# An antibody Fv against the MsrB domain of Vibrio cholerae MsrA/MsrB

The target is the MsrB domain of peptide methionine sulfoxide reductase MsrA/MsrB from Vibrio cholerae serotype O1.

Target sequence: DEQIRAKLTSLQYKVTQRDGTERPFDNEYWDNKEEGIYVDIVSGEPLFSSTDKYDSKTGWPSFTQPLNSSYIVTKDDNSLFYTRTEVRSRFADSHLGHVFNDGPAPTGLRYCMNSAAMRFIPK

Starting Fv, numbered sequentially along VH and along VL: VH: QVQLVQSGAEVKKPGASVKVSCKASGYLFTAFLINWVRQAPGQGLEWMGWILSLIGKTDYAQKVQGRVTMTADTSTSTAYMDLRSLRSDDTAVYYCARSWIESPSGFFDVWGQGTTVTVSS VL: DIVMTQTPLSLSVTPGQPASISCKSSQSLLNKYGDNVLYWYLQKPGQPPQLLIYEASYRWSGVPDRFSGSGSGTDFTLKISRVEAEDVGIYYCMQSIQRPFTFGQGTKVEIK

Co-folded model of the target and the binder:
């Protein structure tokens, strides 16, 4: 934990290690349209591809599916007045965001991710 | 453009019911809650409850619990607030306002234009 | 219920002069992430409320920079650095840290 805190900005630490959420429309990647991949900010494990990114109009970067489901873990999150499905990275155990069932076909899924939990690697 | 457009003004007698609609456009309806807030003439704002259309969950302020039903139709992106057993102190402007599912903060960034409900004998 | 107390309830301001509105809550609005769950709205005459400031200090999109919010925990302030005619209306603070969500009584701002 001390090593992680030393390597991350306070926002990155708050999101990944303390399950915080960034502000909508005020985060690094919500409108990023460049080609590339998104990796975990702590471990570098690959999480999402630009080819699965879409504009959900929610103010956070949104993806229809992960690059590889083996890098993703989901669990119930009851921290608000209603239950959400939290998404975490498998190896770093970083809080990434939440997944919802209102995404576009064919997956029907919307992975709503915090930019501060990821680093974009251009193609 | 993000919009919430509400149904028109209503005049009701005590004991009747009113159903106000709130049609959303320009955004992903299921990613937001619809809150209902009322304002009696010359008074401040009073939160009544919310509906989360994605899972059909509602939460009502205790003051209106038992008299209010909030529903939503995701196919038309429309939320409804049904208030029963109306009393004269239910006279107010009724607003719908959206808030964010993903934010731990429940702020209301878009409001409907308001629907005046008058309850008089 | 969390009681939100605004002062003053009415303000008459010469155009171009500053204005300051206080909002005090009966309980802390600071969540476990260090965010203040406090918002400011302006209701112009004949209009619905509109969001000005979220999480105590962040201006919402399209809000002029003459509006600023500050404070933490239980004591919050909205400042208007130079009041303009379009700023006339009733200002409300709101908390949503716990149910029921509650508003302050409102502060009416007028031009004298």

All structures and binding outcomes here are computed predictions, not measurements.

## Step 1: VH Trp100Gln, Ile101Phe; VL Asp35Tyr, Trp60Val

Glutamine and phenylalanine in place of VH Trp100 and Ile101, with tyrosine and valine in place of VL Asp35 and Trp60, greatly weaken the predicted interaction. VH position 100 gives up target Pro24 and Phe25, VH position 101 loses its backbone hydrogen bond to target Tyr82, and VL position 35 loses its salt bridge to target Lys14. Any of these could contribute.

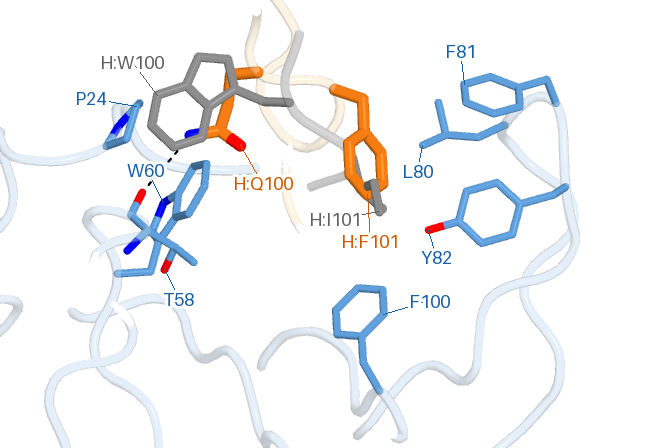
VH Trp100Gln and Ile101Phe near target Trp60 and Tyr82, with old side chains gray, new ones orange and target residues blue. These views use one predicted model apiece and draw its polar contacts as dashes; only those that persist from model to model count as bonds in the text.

## Step 2: VH Trp100Arg, Glu102Phe, Phe107Tyr; VL Arg99Leu

Arginine, phenylalanine and tyrosine in place of VH Trp100, Glu102 and Phe107, with leucine in place of VL Arg99, leave a much weaker predicted binder. No reliable complex emerges, so the new contacts are unknown. The starting design remains the baseline.

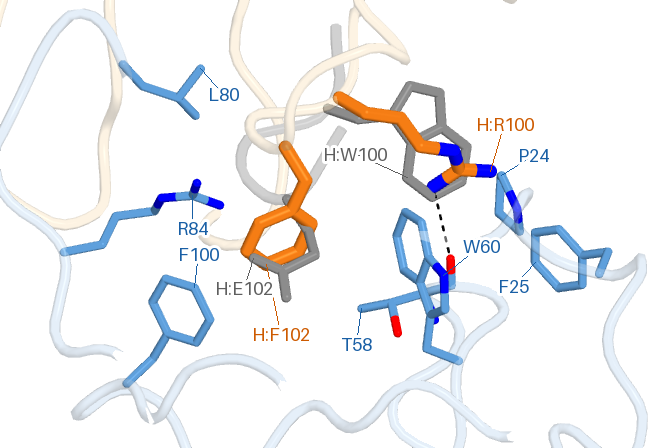
VH Glu102Phe and Trp100Arg near target Trp60 and Arg84.

## Step 3: VL Tyr33Phe

Compared with the baseline, phenylalanine in place of VL Tyr33 shows a loss of predicted affinity. The ring still meets target Asp19 but leaves Gly20, suggesting that the hydroxyl helps seat it against this polar loop.

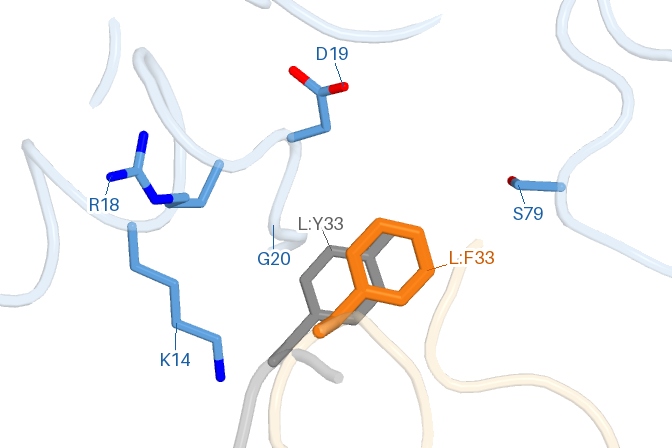
VL Tyr33Phe near target Asp19 and Gly20.

## Step 4: VH Leu28Lys, Trp100Asp, Glu102Tyr; VL Tyr33His

Lysine, aspartate and tyrosine in place of VH Leu28, Trp100 and Glu102, with histidine in place of VL Tyr33, sharply weaken the modelled interaction. The Fv shifts on the target. VH Asp100 pairs with target Arg23, but the salt bridge to target Arg84 disappears, and VH Lys28 brings a positive charge near target Arg110.

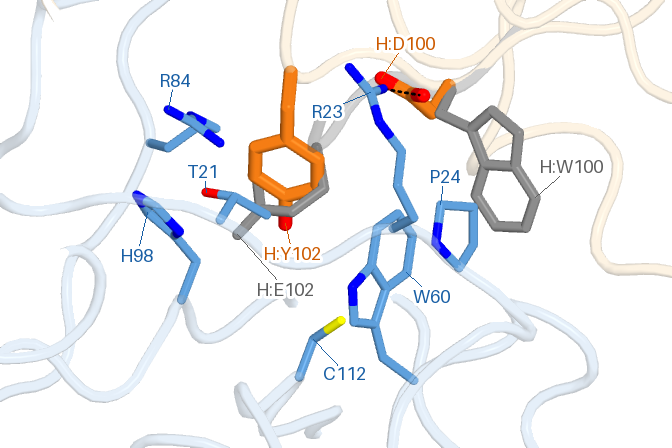
VH Glu102Tyr and Trp100Asp near target Arg23 and Arg84, with the old binder laid onto the new pose.

## Step 5: VH Glu102Gly

Glycine in place of VH Glu102 leaves a far weaker predicted binder, with no dependable pose. This CDR-H3 glutamate lies against target Trp60, Phe100 and Cys112, forms a salt bridge with Arg84 and hydrogen-bonds to His98. Removing its side chain probably costs an anchor and may also loosen the loop.

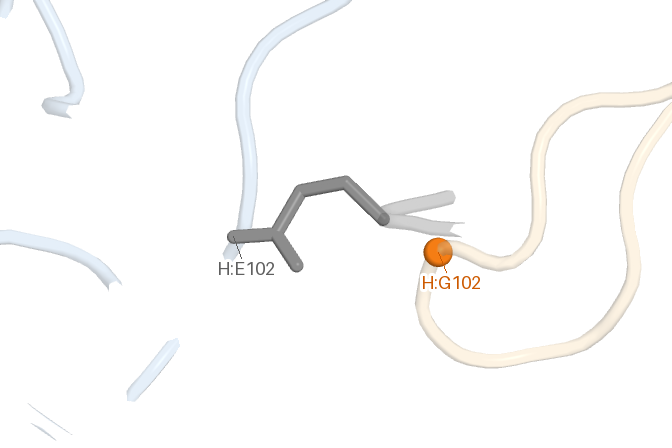
VH Glu102Gly, with the old binder laid onto the new pose.

## Step 6: VH Trp100Asp

Against the baseline, aspartate in place of VH Trp100 lowers predicted affinity. Tryptophan spans target Pro24, Phe25, Thr58 and Trp60, whereas aspartate reaches only Trp60. A small, charged group seems a poor match for this largely nonpolar patch.

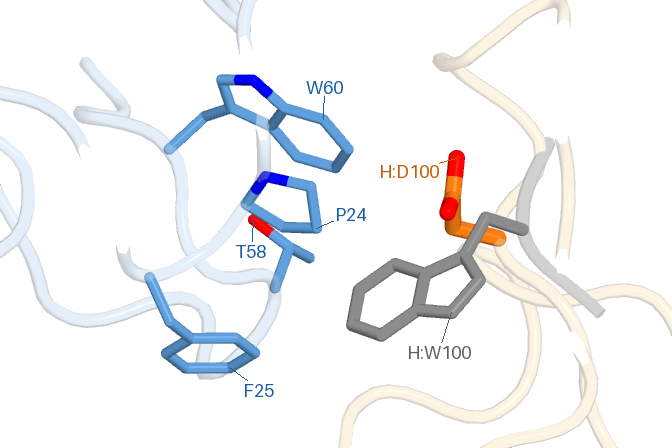
VH Trp100Asp near target Pro24, Phe25, Thr58 and Trp60.

## Step 7: VH Leu28Asn, Leu52Asn; VL Tyr54Asp, Ile97Leu

Asparagines in place of VH Leu28 and Leu52, with aspartate and leucine in place of VL Tyr54 and Ile97, slightly strengthen the predicted interaction. Framework position VL 54 trades ring contact with target Arg23 for a salt bridge. That may outweigh the looser contacts of VH Asn28 with target Arg110 and VH Asn52 with target Tyr82, though this step isolates nothing. All four mutations enter the baseline.

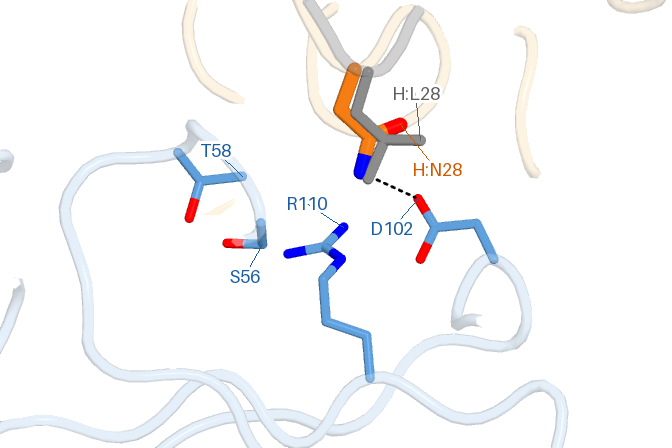
VH Leu28Asn near target Asp102 and Arg110.

## Step 8: VH Leu54Val

Valine in place of VH Leu54 leaves a weaker predicted binder. The CDR-H2 leucine rests against target Phe100 and Asp102, while valine merely grazes Asn101. Both side chains are hydrophobic, so reach is the likely difference.

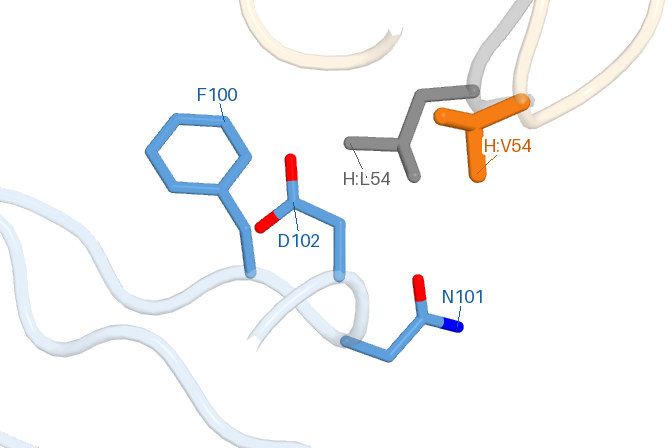
VH Leu54Val near target Phe100, Asn101 and Asp102.

## Step 9: VH Ile101Met, Pro104Asp; VL Tyr33Gln, Arg99Met

With methionine and aspartate in place of VH Ile101 and Pro104, and glutamine and methionine in place of VL Tyr33 and Arg99, predicted affinity falls below the baseline. The methionines preserve the old contacts, and VH Asp104 adds a salt bridge to target Arg84. The cost may lie in losing proline's rigidity or the VL ring against target Asp19 and Gly20.

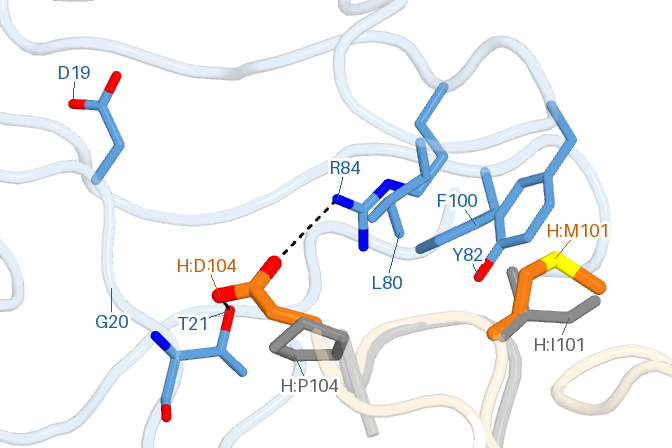
VH Ile101Met and Pro104Asp near target Thr21, Tyr82 and Arg84.

## Step 10: VH Asn52Leu, Ile55Glu, Glu102His; VL Asp54Tyr

Leucine, glutamate and histidine in place of VH Asn52, Ile55 and Glu102, with tyrosine in place of VL Asp54, greatly weaken the computed interaction. Histidine fills much of the glutamate's site without its salt bridge to target Arg84 or hydrogen bond to His98. VL position 54 also surrenders its ion pair with target Arg23.

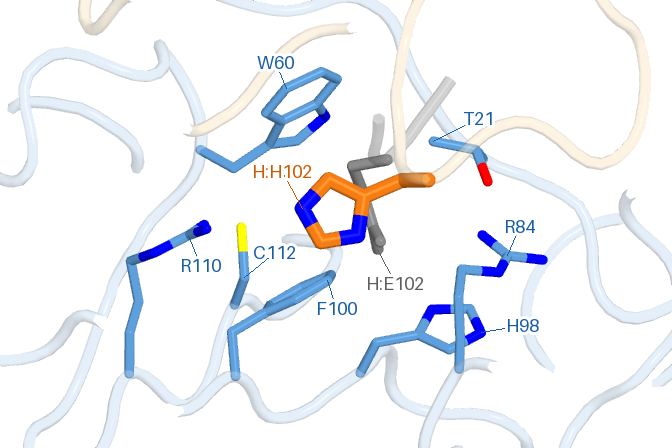
VH Glu102His near target Trp60, Arg84 and His98.

## Step 11: VH Glu102Gly

Glycine in place of VH Glu102, now on the updated baseline, again leaves a much weaker predicted binder with no trustworthy pose. The mutations of step 7 apparently cannot compensate for this side chain.

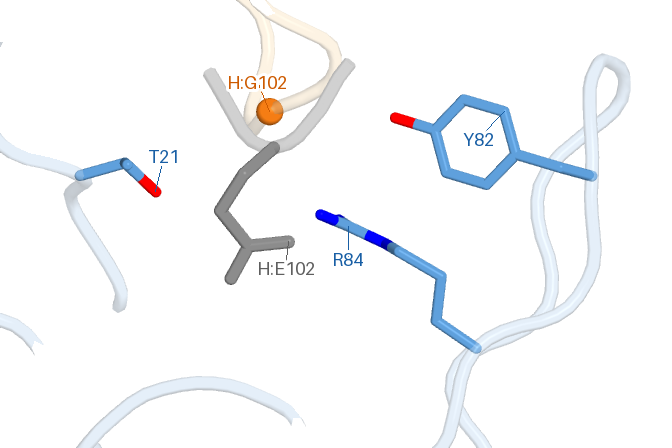
VH Glu102Gly near target Thr21, Tyr82 and Arg84, with the old binder laid onto the new pose.

## Step 12: VH Glu102Gln

Relative to the baseline, glutamine in place of VH Glu102 shows a loss of predicted affinity. It keeps contact with target Trp60, Phe100 and Cys112 but loses the Arg84 salt bridge and His98 hydrogen bond. Since glutamine is nearly the same shape as glutamate, charge probably matters beyond simply filling the site.

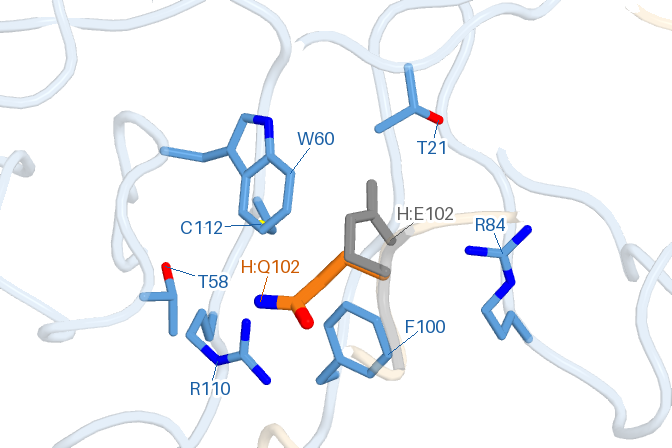
VH Glu102Gln near target Trp60, Arg84 and Cys112.

## Step 13: VL Trp60Glu

Glutamate in place of VL Trp60 slightly strengthens the predicted interaction and joins the baseline. The CDR-L2 tryptophan only brushes target Pro24, and glutamate has no lasting partner, so contacts do not explain the gain.

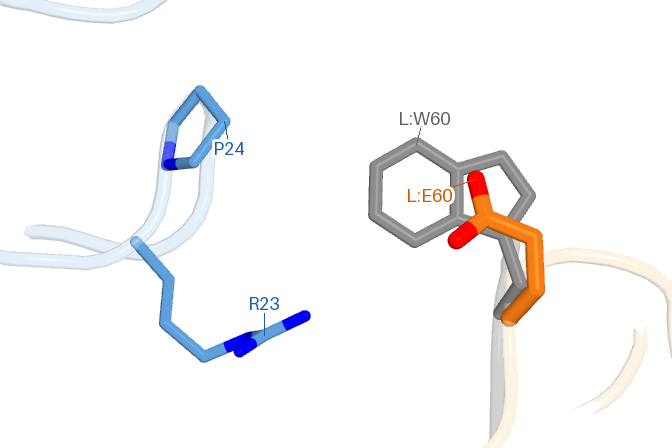
VL Trp60Glu near target Arg23 and Pro24.

## Step 14: VH Ile101Pro, Pro104Thr; VL Asn36Ile, Asp54Tyr

Proline and threonine in place of VH Ile101 and Pro104, with isoleucine and tyrosine in place of VL Asn36 and Asp54, leave a far weaker predicted binder. VH position 101 loses target Phe100, and VL position 54 loses its salt bridge. Relocating a proline may also distort CDR-H3, since VH Glu102 drops its backbone hydrogen bond to target Arg84.

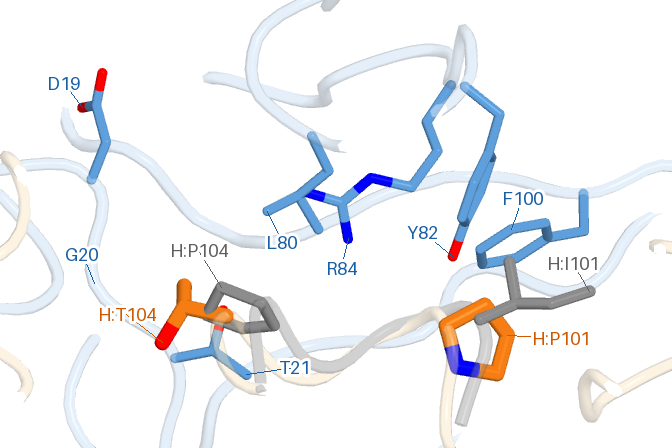
VH Ile101Pro and Pro104Thr near target Thr21, Tyr82 and Phe100.

## Step 15: VH Pro104Thr

Compared with the baseline, threonine in place of VH Pro104 reduces predicted affinity. Proline sits against target Thr21, which threonine only skims. The ring plausibly supplies both a close fit and a restraint on the loop.

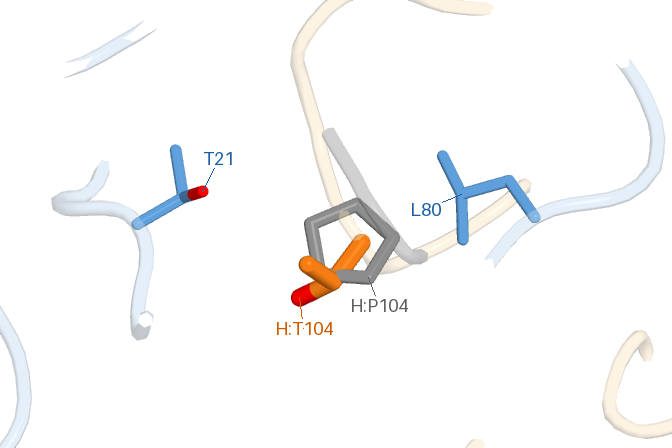
VH Pro104Thr near target Thr21 and Leu80.

## Step 16: VH Glu102Gln

Glutamine in place of VH Glu102, now alongside VL Glu60, greatly weakens the predicted interaction. A new hydrogen bond to the backbone of target Cys112 accompanies the loss of the Arg84 salt bridge and His98 hydrogen bond. As in step 12, VL Glu55 also loses its bridge to target Arg23. Why the penalty is larger here is unclear.

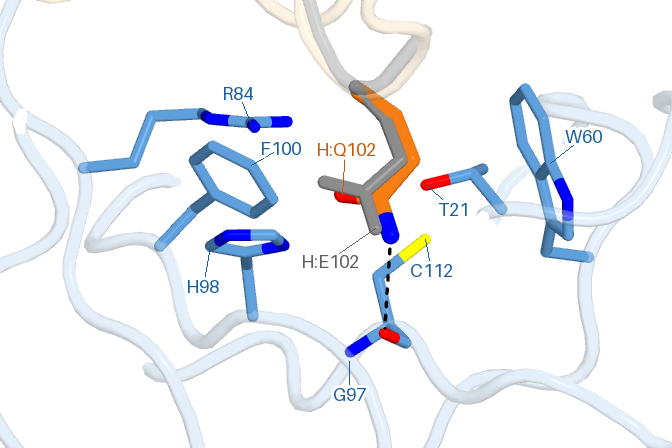
VH Glu102Gln near target Arg84, His98 and Cys112.

## Step 17: VH Trp100Tyr

Tyrosine in place of VH Trp100 leaves a stronger predicted binder and is carried forward. It retains target Pro24 and Trp60 while releasing Phe25 and Thr58, so no added contact explains the gain. Read with step 6, this suggests that the patch prefers an aromatic ring and accommodates the smaller one more comfortably.

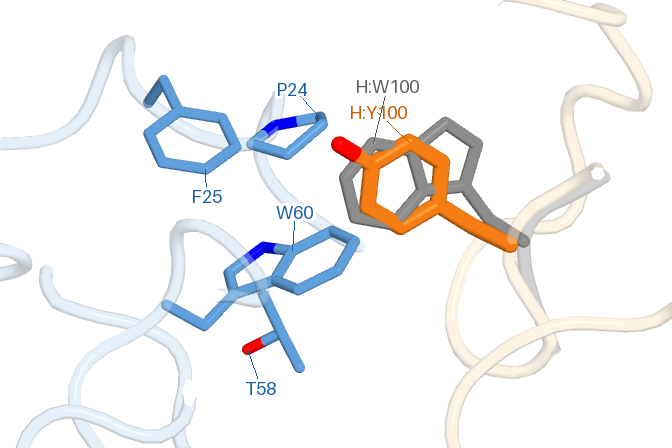
VH Trp100Tyr near target Pro24 and Trp60.

## Step 18: VH Ile101Gln

Against the baseline, glutamine in place of VH Ile101 shows a loss of modelled affinity. It gives up packing against target Tyr82 and the backbone hydrogen bond to Arg84. The rings of target Tyr82 and Phe100 probably suit a compact hydrocarbon better than a polar amide.

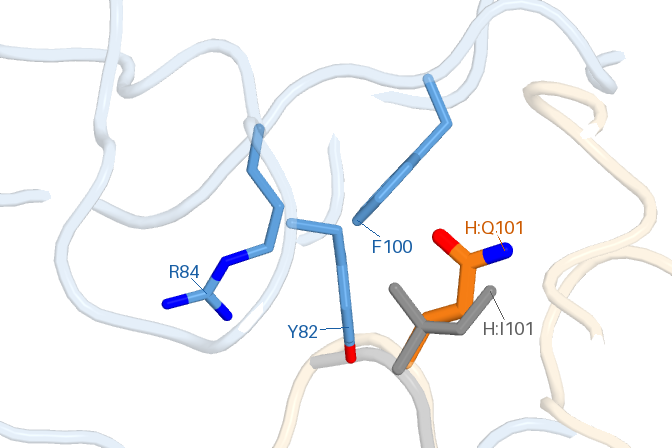
VH Ile101Gln near target Tyr82, Arg84 and Phe100.

## Step 19: VL Asp54Tyr

Tyrosine in place of VL Asp54 weakens the predicted interaction, so aspartate stays. The salt bridge to target Arg23 reverts to ring contact. This isolates one mutation from step 7 and supports charge pairing at this position.

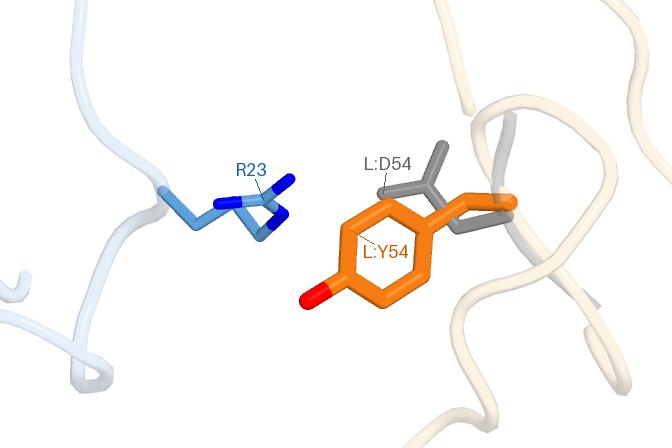
VL Asp54Tyr near target Arg23.

## The resulting design

The best design is that of step 17, carrying VH Asn28, Asn52 and Tyr100 with VL Asp54, Glu60 and Leu97. It is predicted to bind far better than the starting Fv.

Final sequence: VH: QVQLVQSGAEVKKPGASVKVSCKASGYNFTAFLINWVRQAPGQGLEWMGWINSLIGKTDYAQKVQGRVTMTADTSTSTAYMDLRSLRSDDTAVYYCARSYIESPSGFFDVWGQGTTVTVSS VL: DIVMTQTPLSLSVTPGQPASISCKSSQSLLNKYGDNVLYWYLQKPGQPPQLLIDEASYRESGVPDRFSGSGSGTDFTLKISRVEAEDVGIYYCMQSLQRPFTFGQGTKVEIK

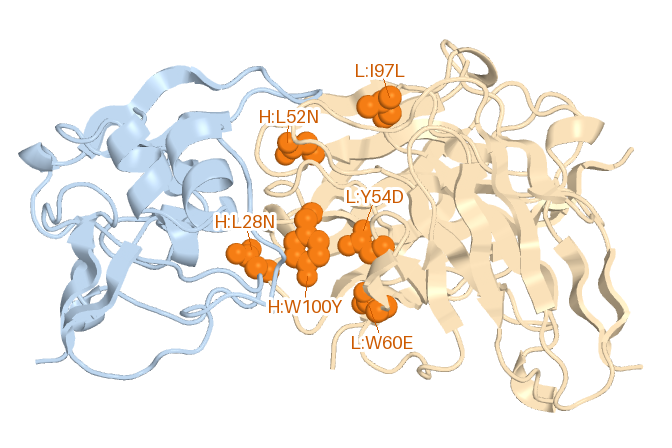
The final complex, with the target pale blue, the binder pale orange and side chains that differ from the start as orange spheres.

## What the target wants

The predictions favor an interface centered on CDR-H3, above all a glutamate at VH 102 facing target Arg84 and His98. Around it they favor tyrosine at VH 100 against target Pro24 and Trp60, isoleucine at VH 101 against target Tyr82 and Phe100, and proline at VH 104 beside target Thr21.

Farther out, they favor leucine's reach at VH 54, tyrosine at VL 33 along target Asp19 and Gly20, and aspartate at VL 54, which joins VL Glu55 in pairing with target Arg23.

They disfavor removing or neutralizing the VH 102 carboxylate, putting aspartate at VH 100 or glutamine at VH 101, shortening VH 54, and stripping the hydroxyl from VL 33. In these models, new polar contacts elsewhere do not make up for such losses.